Target, a DUF91 domain-containing protein from Thermoprotei (possibly a single domain of it): MLIETDRAVYVVEVKVKPRHEDMGRLLSKADVVAGHYPGLRVVPILTGVLIGADVRKYAELKGVEVYSY

Starting minibinder, 90 residues: MELAEEVVFEDDEIRIIIVLRIGGIRIPVDIPAASVSYLKPLFKISLKIIEKILKEEGISDEEIEEARKEIERLFNKAIKKIKKKKKKKQ

In silico complex, binder last:
Amino acid sequence: MLIETDRAVYVVEVKVKPRHEDMGRLLSKADVVAGHYPGLRVVPILTGVLIGADVRKYAELKGVEVYSY
Amino acid sequence: MELAEEVVFEDDEIRIIIVLRIGGIRIPVDIPAASVSYLKPLFKISLKIIEKILKEEGISDEEIEEARKEIERLFNKAIKKIKKKKKKKQ
């Protein structure tokens, strides 16, 4: 889910149970988006129903906002 | 504010897509799930994020509330279509 505004680009990953590979995909998308929108804030966001502690820790380490059910 | 709705059935997934256009912002609410039981939780999380983003972008609380109501209406309509299709396969 990519949301483009005049101020920022939000890159949102929506999964039932996100894994480390989903985090890797999200971070890679955020890097590509940053290259296409220089000067805009890129905000990666991870969402899930069942977010495991390991994936949550990894998201926090990488500065990714996390939203769970 | 403009809204468009689509329900997609793929091999392993049910997908609800609601495209919101508000205040010059396009939001493709795209909810894929392997089970109908996860569609509503994922939708609720998506709404929370959308409301947060719209507030940050300066959309009024009144417009956000109107958008939320209409998105919920379309989501419920999509759920009814999915349940009706499952009943026919019994």

The site is a largely hydrophobic surface of strands and adjoining loops. Binder helix 1 lies across target V12, V14, V16, T47, Y67 and Y69, with target R7, Y10 and E65 on a more polar rim, while binder strand 3 rests against target I3 and T5. All structures and binding effects described here are computed predictions, not measurements. Each mutant is compared with the template, the best design up to that point, and its mutations are carried forward only if it ranks higher.

P28N/V29M changes two strand 3 residues that only graze the target, P28 at M1 and L2 and V29 at M1. Predicted binding is improved, and the mutant becomes the template. N28 forms a backbone hydrogen bond with target L2, M29 packs against target M1, and binder R26 gains a backbone bond and a salt bridge with target E4, although helix 1 loses some contacts. Proline has no amide hydrogen to donate, so its removal probably lets the strands pair, but M29 may also contribute.

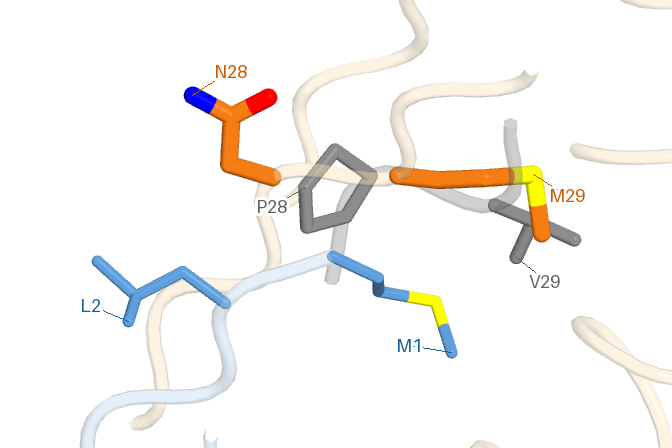
P28N/V29M beside target M1 and L2, with old side chains gray, new ones orange and target residues blue. Each close-up shows one of several predicted models, with close polar atoms joined by dashes; the text follows the consensus of the predictions, so the two can differ.

I25E/E56D replaces I25, which rests on target T5, and E56, which brushes target Y10. The mutant ranks lower. E25 hydrogen bonds to target T5 and the D6 backbone but sits near the like charge of D6, and D56 holds no steady contact. The pose shifts, pairing binder N28 with target E4 and binder D30 with target L2. Repulsion and this slipped strand register are plausible causes.

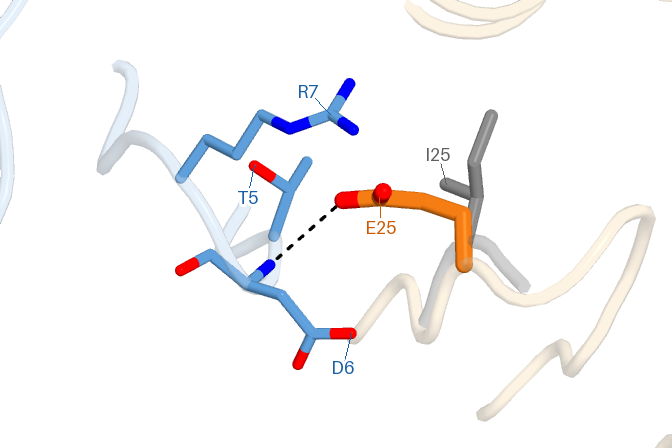
I25E near target T5, D6 and R7, with the old binder superposed on the new pose.

I49Q alters a helix 1 residue packed against target M1, V12, T47 and Y67. Predicted affinity is higher, and Q49 enters the template. The glutamine contacts target M1, T47, Y67 and Y69 and hydrogen bonds to T47. Its amide likely satisfies a hydroxyl group that isoleucine could only cover.

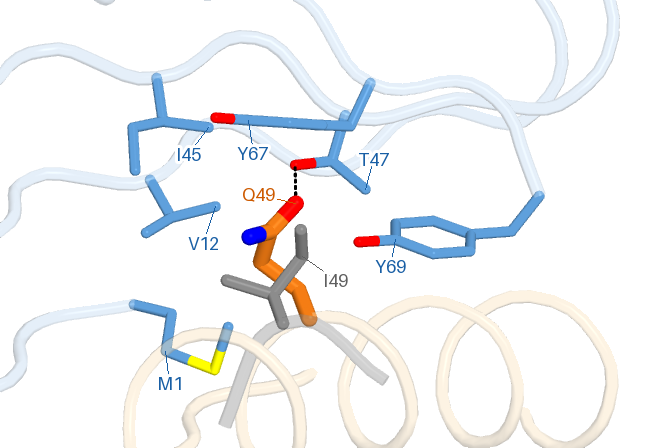
I49Q among target M1, V12, I45, T47, Y67 and Y69.

In I27V/I45L/I50T/K52R, the original I27 touches target I3, I50 target M1 and K52 target Y67, while binder I45 covers target V14, V16, T47, G48 and V49. The modelled interaction gets stronger, and all four mutations join the template. V27 stays on target I3, where T50 joins it, and L45 exchanges target T47 for Y69. R52 adds a salt bridge to target E65 and a hydrogen bond to Y67, and binder I53 reaches target I45. Both the repacking and arginine's capacity for several polar bonds may help, but their effects are not separated.

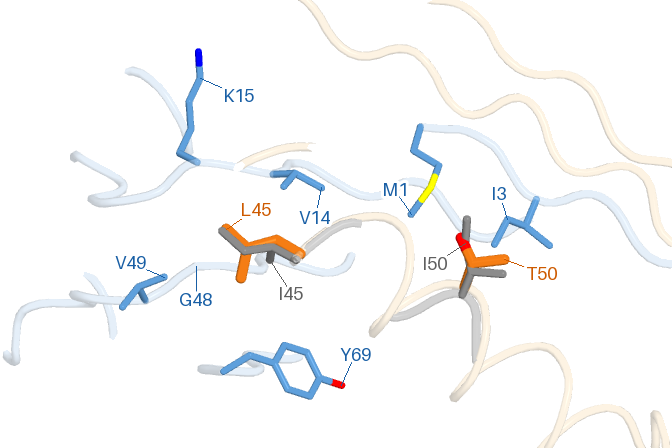
I45L and I50T with target M1, I3, V14, K15, G48, V49 and Y69.

D11G/S46A combines a loop residue that has no stable target contact with S46, which lies against target M1. Predicted binding is unchanged. G11 stays off the target and A46 keeps the M1 contact, suggesting that the serine hydroxyl is dispensable.

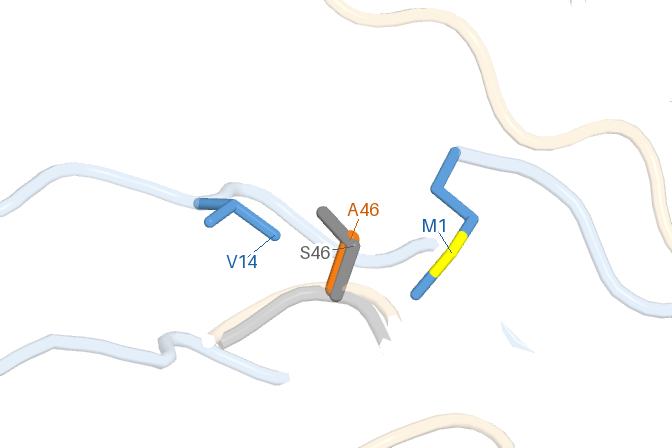
S46A with target M1 and V14.

E6S changes a strand 1 residue outside the interface. The mutant ranks about level with the template, presumably because serine does not engage the target either.

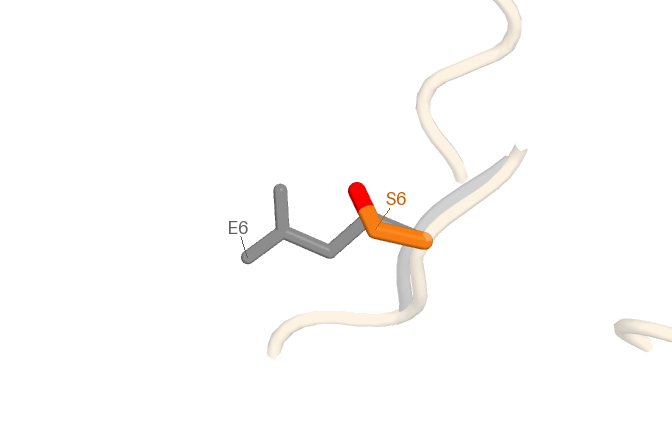
E6S, with no target residue close enough to draw.

G24R/V27T/P41K/E57R involves G24, marginally touching target E4 and T5, V27 on target I3, and P41, just reaching target V16. E57 lies against target T5 and Y10, hydrogen bonds to Y10 and forms a salt bridge with R7. Predicted affinity is much lower. R24 grazes target E4, T27 retains I3 and K41 meets V16, which binder L45 loses. R57 keeps the T5 and Y10 contacts but brings positive charge near target R7 and R41. That repulsion is a likely cause, though the other mutations may share in the loss.

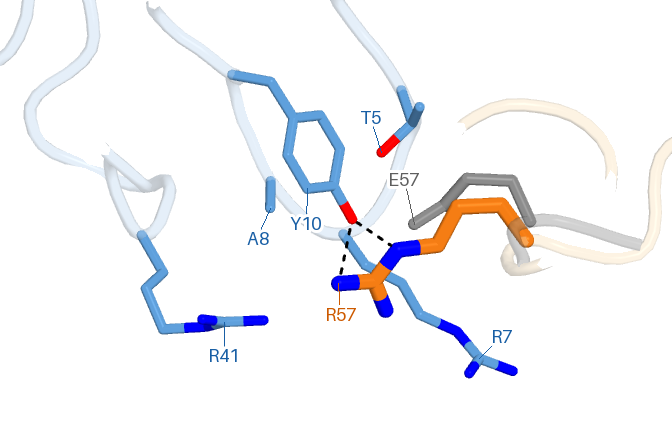
E57R near target T5, R7, A8, Y10 and R41.

R26G/L45E/K48F/R52I replaces R26, paired with target E4; L45, on target V14, V16, G48, V49 and Y69; K48, on target Y69; and R52, bonded to target E65 and Y67. The combination is predicted to weaken binding greatly. G26 keeps only the backbone bond, F48 and I52 pack against the same tyrosines as before, and both arginine salt bridges disappear. E45 loses target V16 and G48, and binder Q49 loses its bond to target T47. A carboxylate in a hydrophobic patch is probably costly, on top of the lost polar contacts.

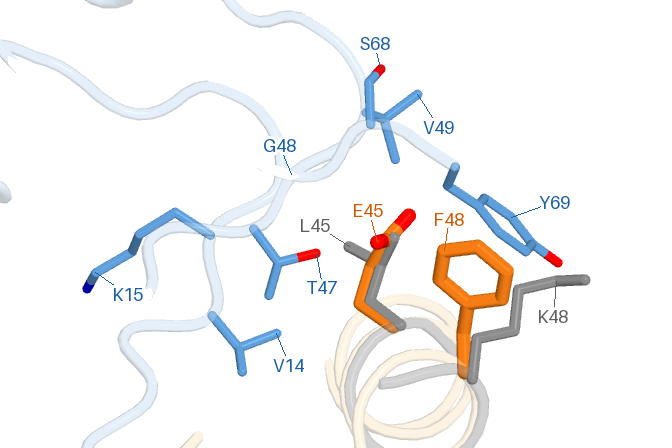
L45E and K48F with target V14, K15, T47, G48, V49, S68 and Y69.

E57V removes the glutamate that engages target T5, R7 and Y10. Predicted affinity is about the same. Valine retains only packing against Y10, so the salt bridge and hydrogen bond appear to bring little net benefit.

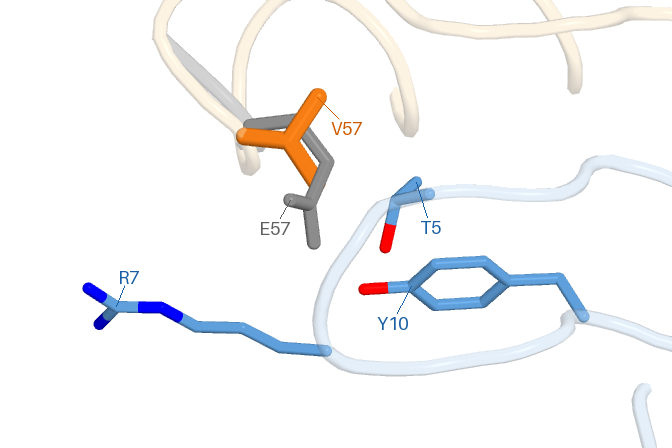
E57V with target T5, R7 and Y10.

E13K/D30P changes residues in strands 2 and 3, neither in steady contact with the target. The ranking is essentially unaltered. K13 remains free, while P30 meets target M1 and binder L45 reaches target T47, additions that seem to matter little.

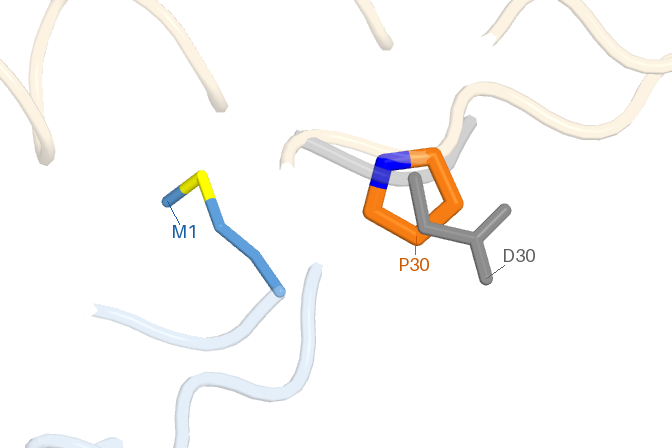
D30P beside target M1.

R15E reverses a strand 2 charge that has no lasting target partner. Predicted binding is unchanged, consistent with the glutamate also finding none.

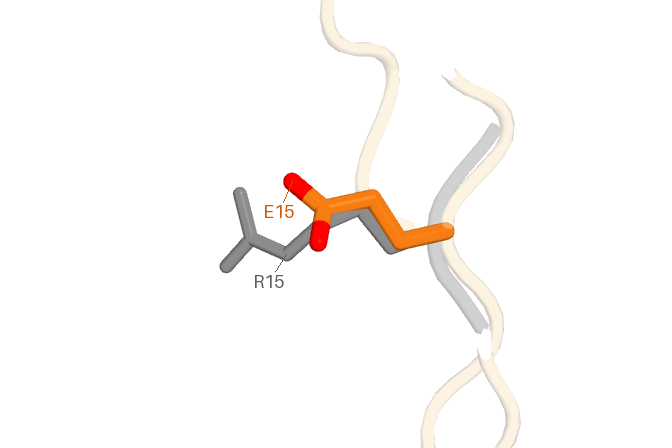
R15E, with no target residue in drawing range.

P32I replaces a strand 3 proline that lies off the interface. The modelled interaction holds steady. Unlike N28 earlier, I32 gains no bond to the target, which may explain why removing this proline makes no difference.

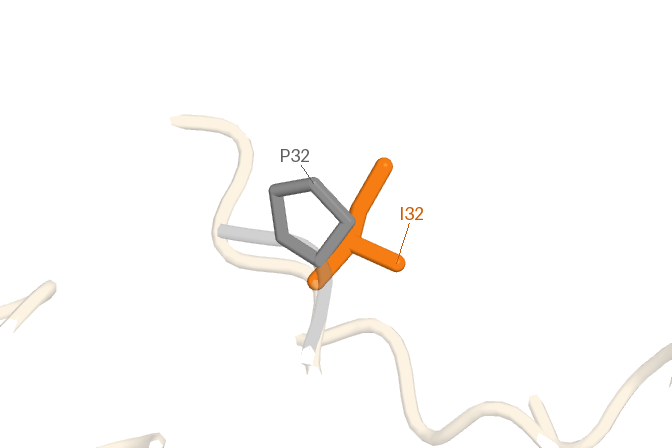
P32I, with no target residue near enough to show.

L42V/L45F/Q49F/E57F runs along helix 1, where L42 touches target V14 and K15, L45 fills the patch around target V14, V16 and G48, Q49 bonds to target T47, and E57 bonds to target R7 and Y10. Predicted binding is sharply reduced. V42 keeps only target V14, and F45 loses V14 and G48 while gaining a backbone hydrogen bond to Y69. F49 and F57 pack broadly but cannot make the former polar bonds, and binder T50, R52 and I53 each lose a contact. The three rings may prevent the helix from seating closely, and the missing T47 bond may add to the cost.

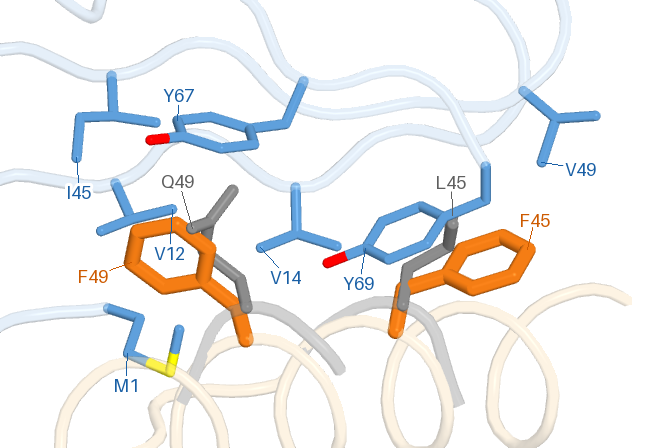
Q49F and L45F among target M1, V12, V14, I45, V49, Y67 and Y69.

E62K alters a helix 2 residue with no persistent target contact. It has no appreciable effect on predicted affinity, and the lysine likewise stays out of the interface.

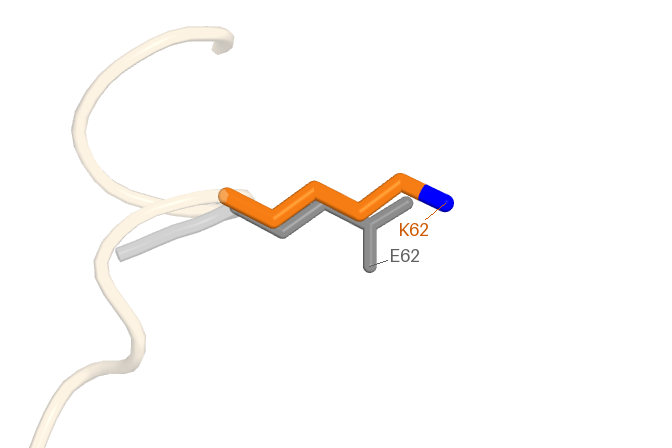
E62K, with no target residue close enough to appear.

In S46M/T50Y/R52L/E56Y, the original S46 touches target M1, T50 touches target I3, R52 bonds to target E65 and Y67, and E56 skims target Y10. This mutant ranks lower. M46 turns to target V14 and Y50 to target M1, L52 keeps only packing on target Y67, and Y56 remains marginal. Lost polar bonds at position 52 may contribute, as may the bulk at 46 and 50, since binder L42 and Q49 also change their packing.

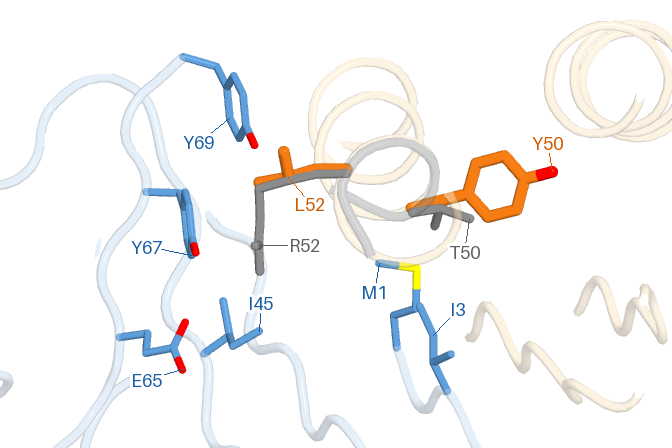
R52L and T50Y with target M1, I3, I45, E65, Y67 and Y69.

E57Y substitutes the glutamate that contacts target T5 and Y10 and pairs with R7. Predicted binding is about the same. Y57 packs against all three and hydrogen bonds to T5 and Y10. This may offset the loss of the R7 salt bridge, of the bridge from binder R52 to target E65, and of packing by binder T50 and I53.

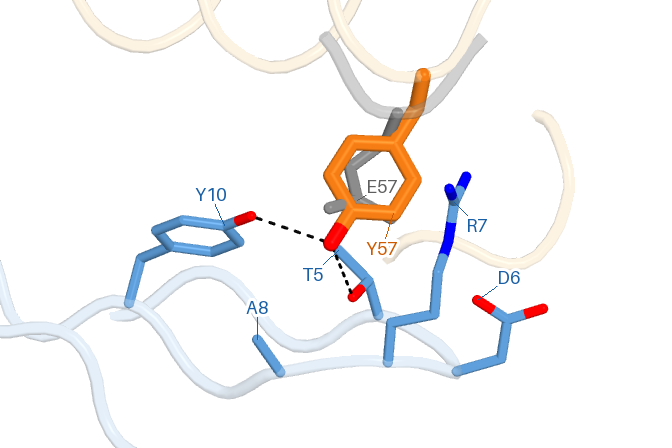
E57Y with target T5, D6, R7, A8 and Y10.

S46A/E51L changes S46, on target M1, and E51, which has no regular target partner. The mutant ranks alongside the template. A46 again holds M1, and L51 adds no contact. Binder R52 loses its bridge to target E65 and binder I53 its contact with target I45, suggesting that neither interaction is essential.

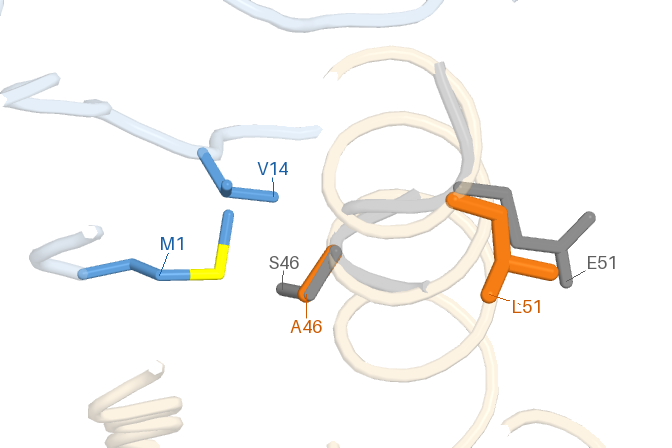
S46A/E51L with target M1 and V14.

R26K exchanges an arginine that meets target E4 through a backbone bond, packing and a salt bridge. The modelled interaction is about as strong as before. K26 loses only the salt bridge, so the backbone pairing is probably the more important feature.

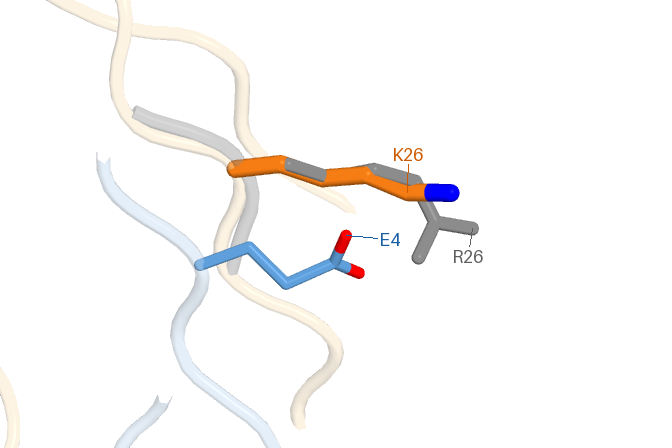
R26K beside target E4.

P41R replaces the helix 1 proline lightly touching target V16. Predicted affinity is unchanged. Binder R41 and Y38 both pack against V16, while binder T50 leaves target I3, and these changes may be minor or may cancel.

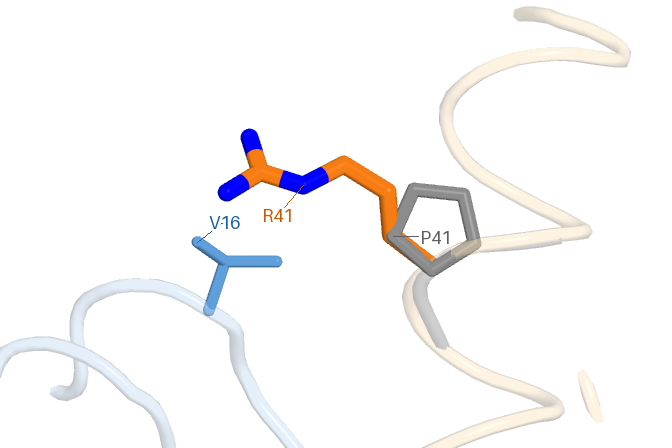
P41R beside target V16.

The best design overall is P28N/V29M/I49Q combined with I27V/I45L/I50T/K52R. It ranks far higher than the start, and its interface is predicted with confidence.

Final sequence: MELAEEVVFEDDEIRIIIVLRIGGIRVNMDIPAASVSYLKPLFKLSLKQTERILKEEGISDEEIEEARKEIERLFNKAIKKIKKKKKKKQ

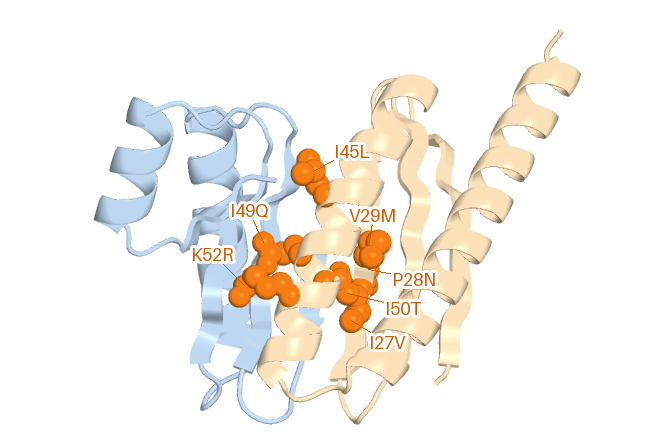
The final complex, with the target pale blue, the binder pale orange and side chains that differ from the start as orange spheres.

The predictions favor a binder that pairs a strand with the target's edge and lays a helix across its hydrophobic face. Binder positions 26 and 28 need backbones free to bond with target E4 and L2, which argues against proline at 28, while hydrophobic side chains at 25, 27 and 29 cover target T5, I3 and M1. On the helix, the favored pattern is aliphatic residues at 42, 45 and 53, glutamine at 49 for target T47, small residues at 46 and 50, and arginine at 52 beside target Y67 and E65. Of these, only the benefit of Q49 is isolated by a single mutation.

Binder position 57 accepts glutamate, valine or tyrosine, individual salt bridges appear expendable, and changes away from the interface do little. The features to avoid, all inferred from combined mutants, are negative charge at binder 25 or 45, positive charge at 57, and several bulky residues on the contact face of the helix.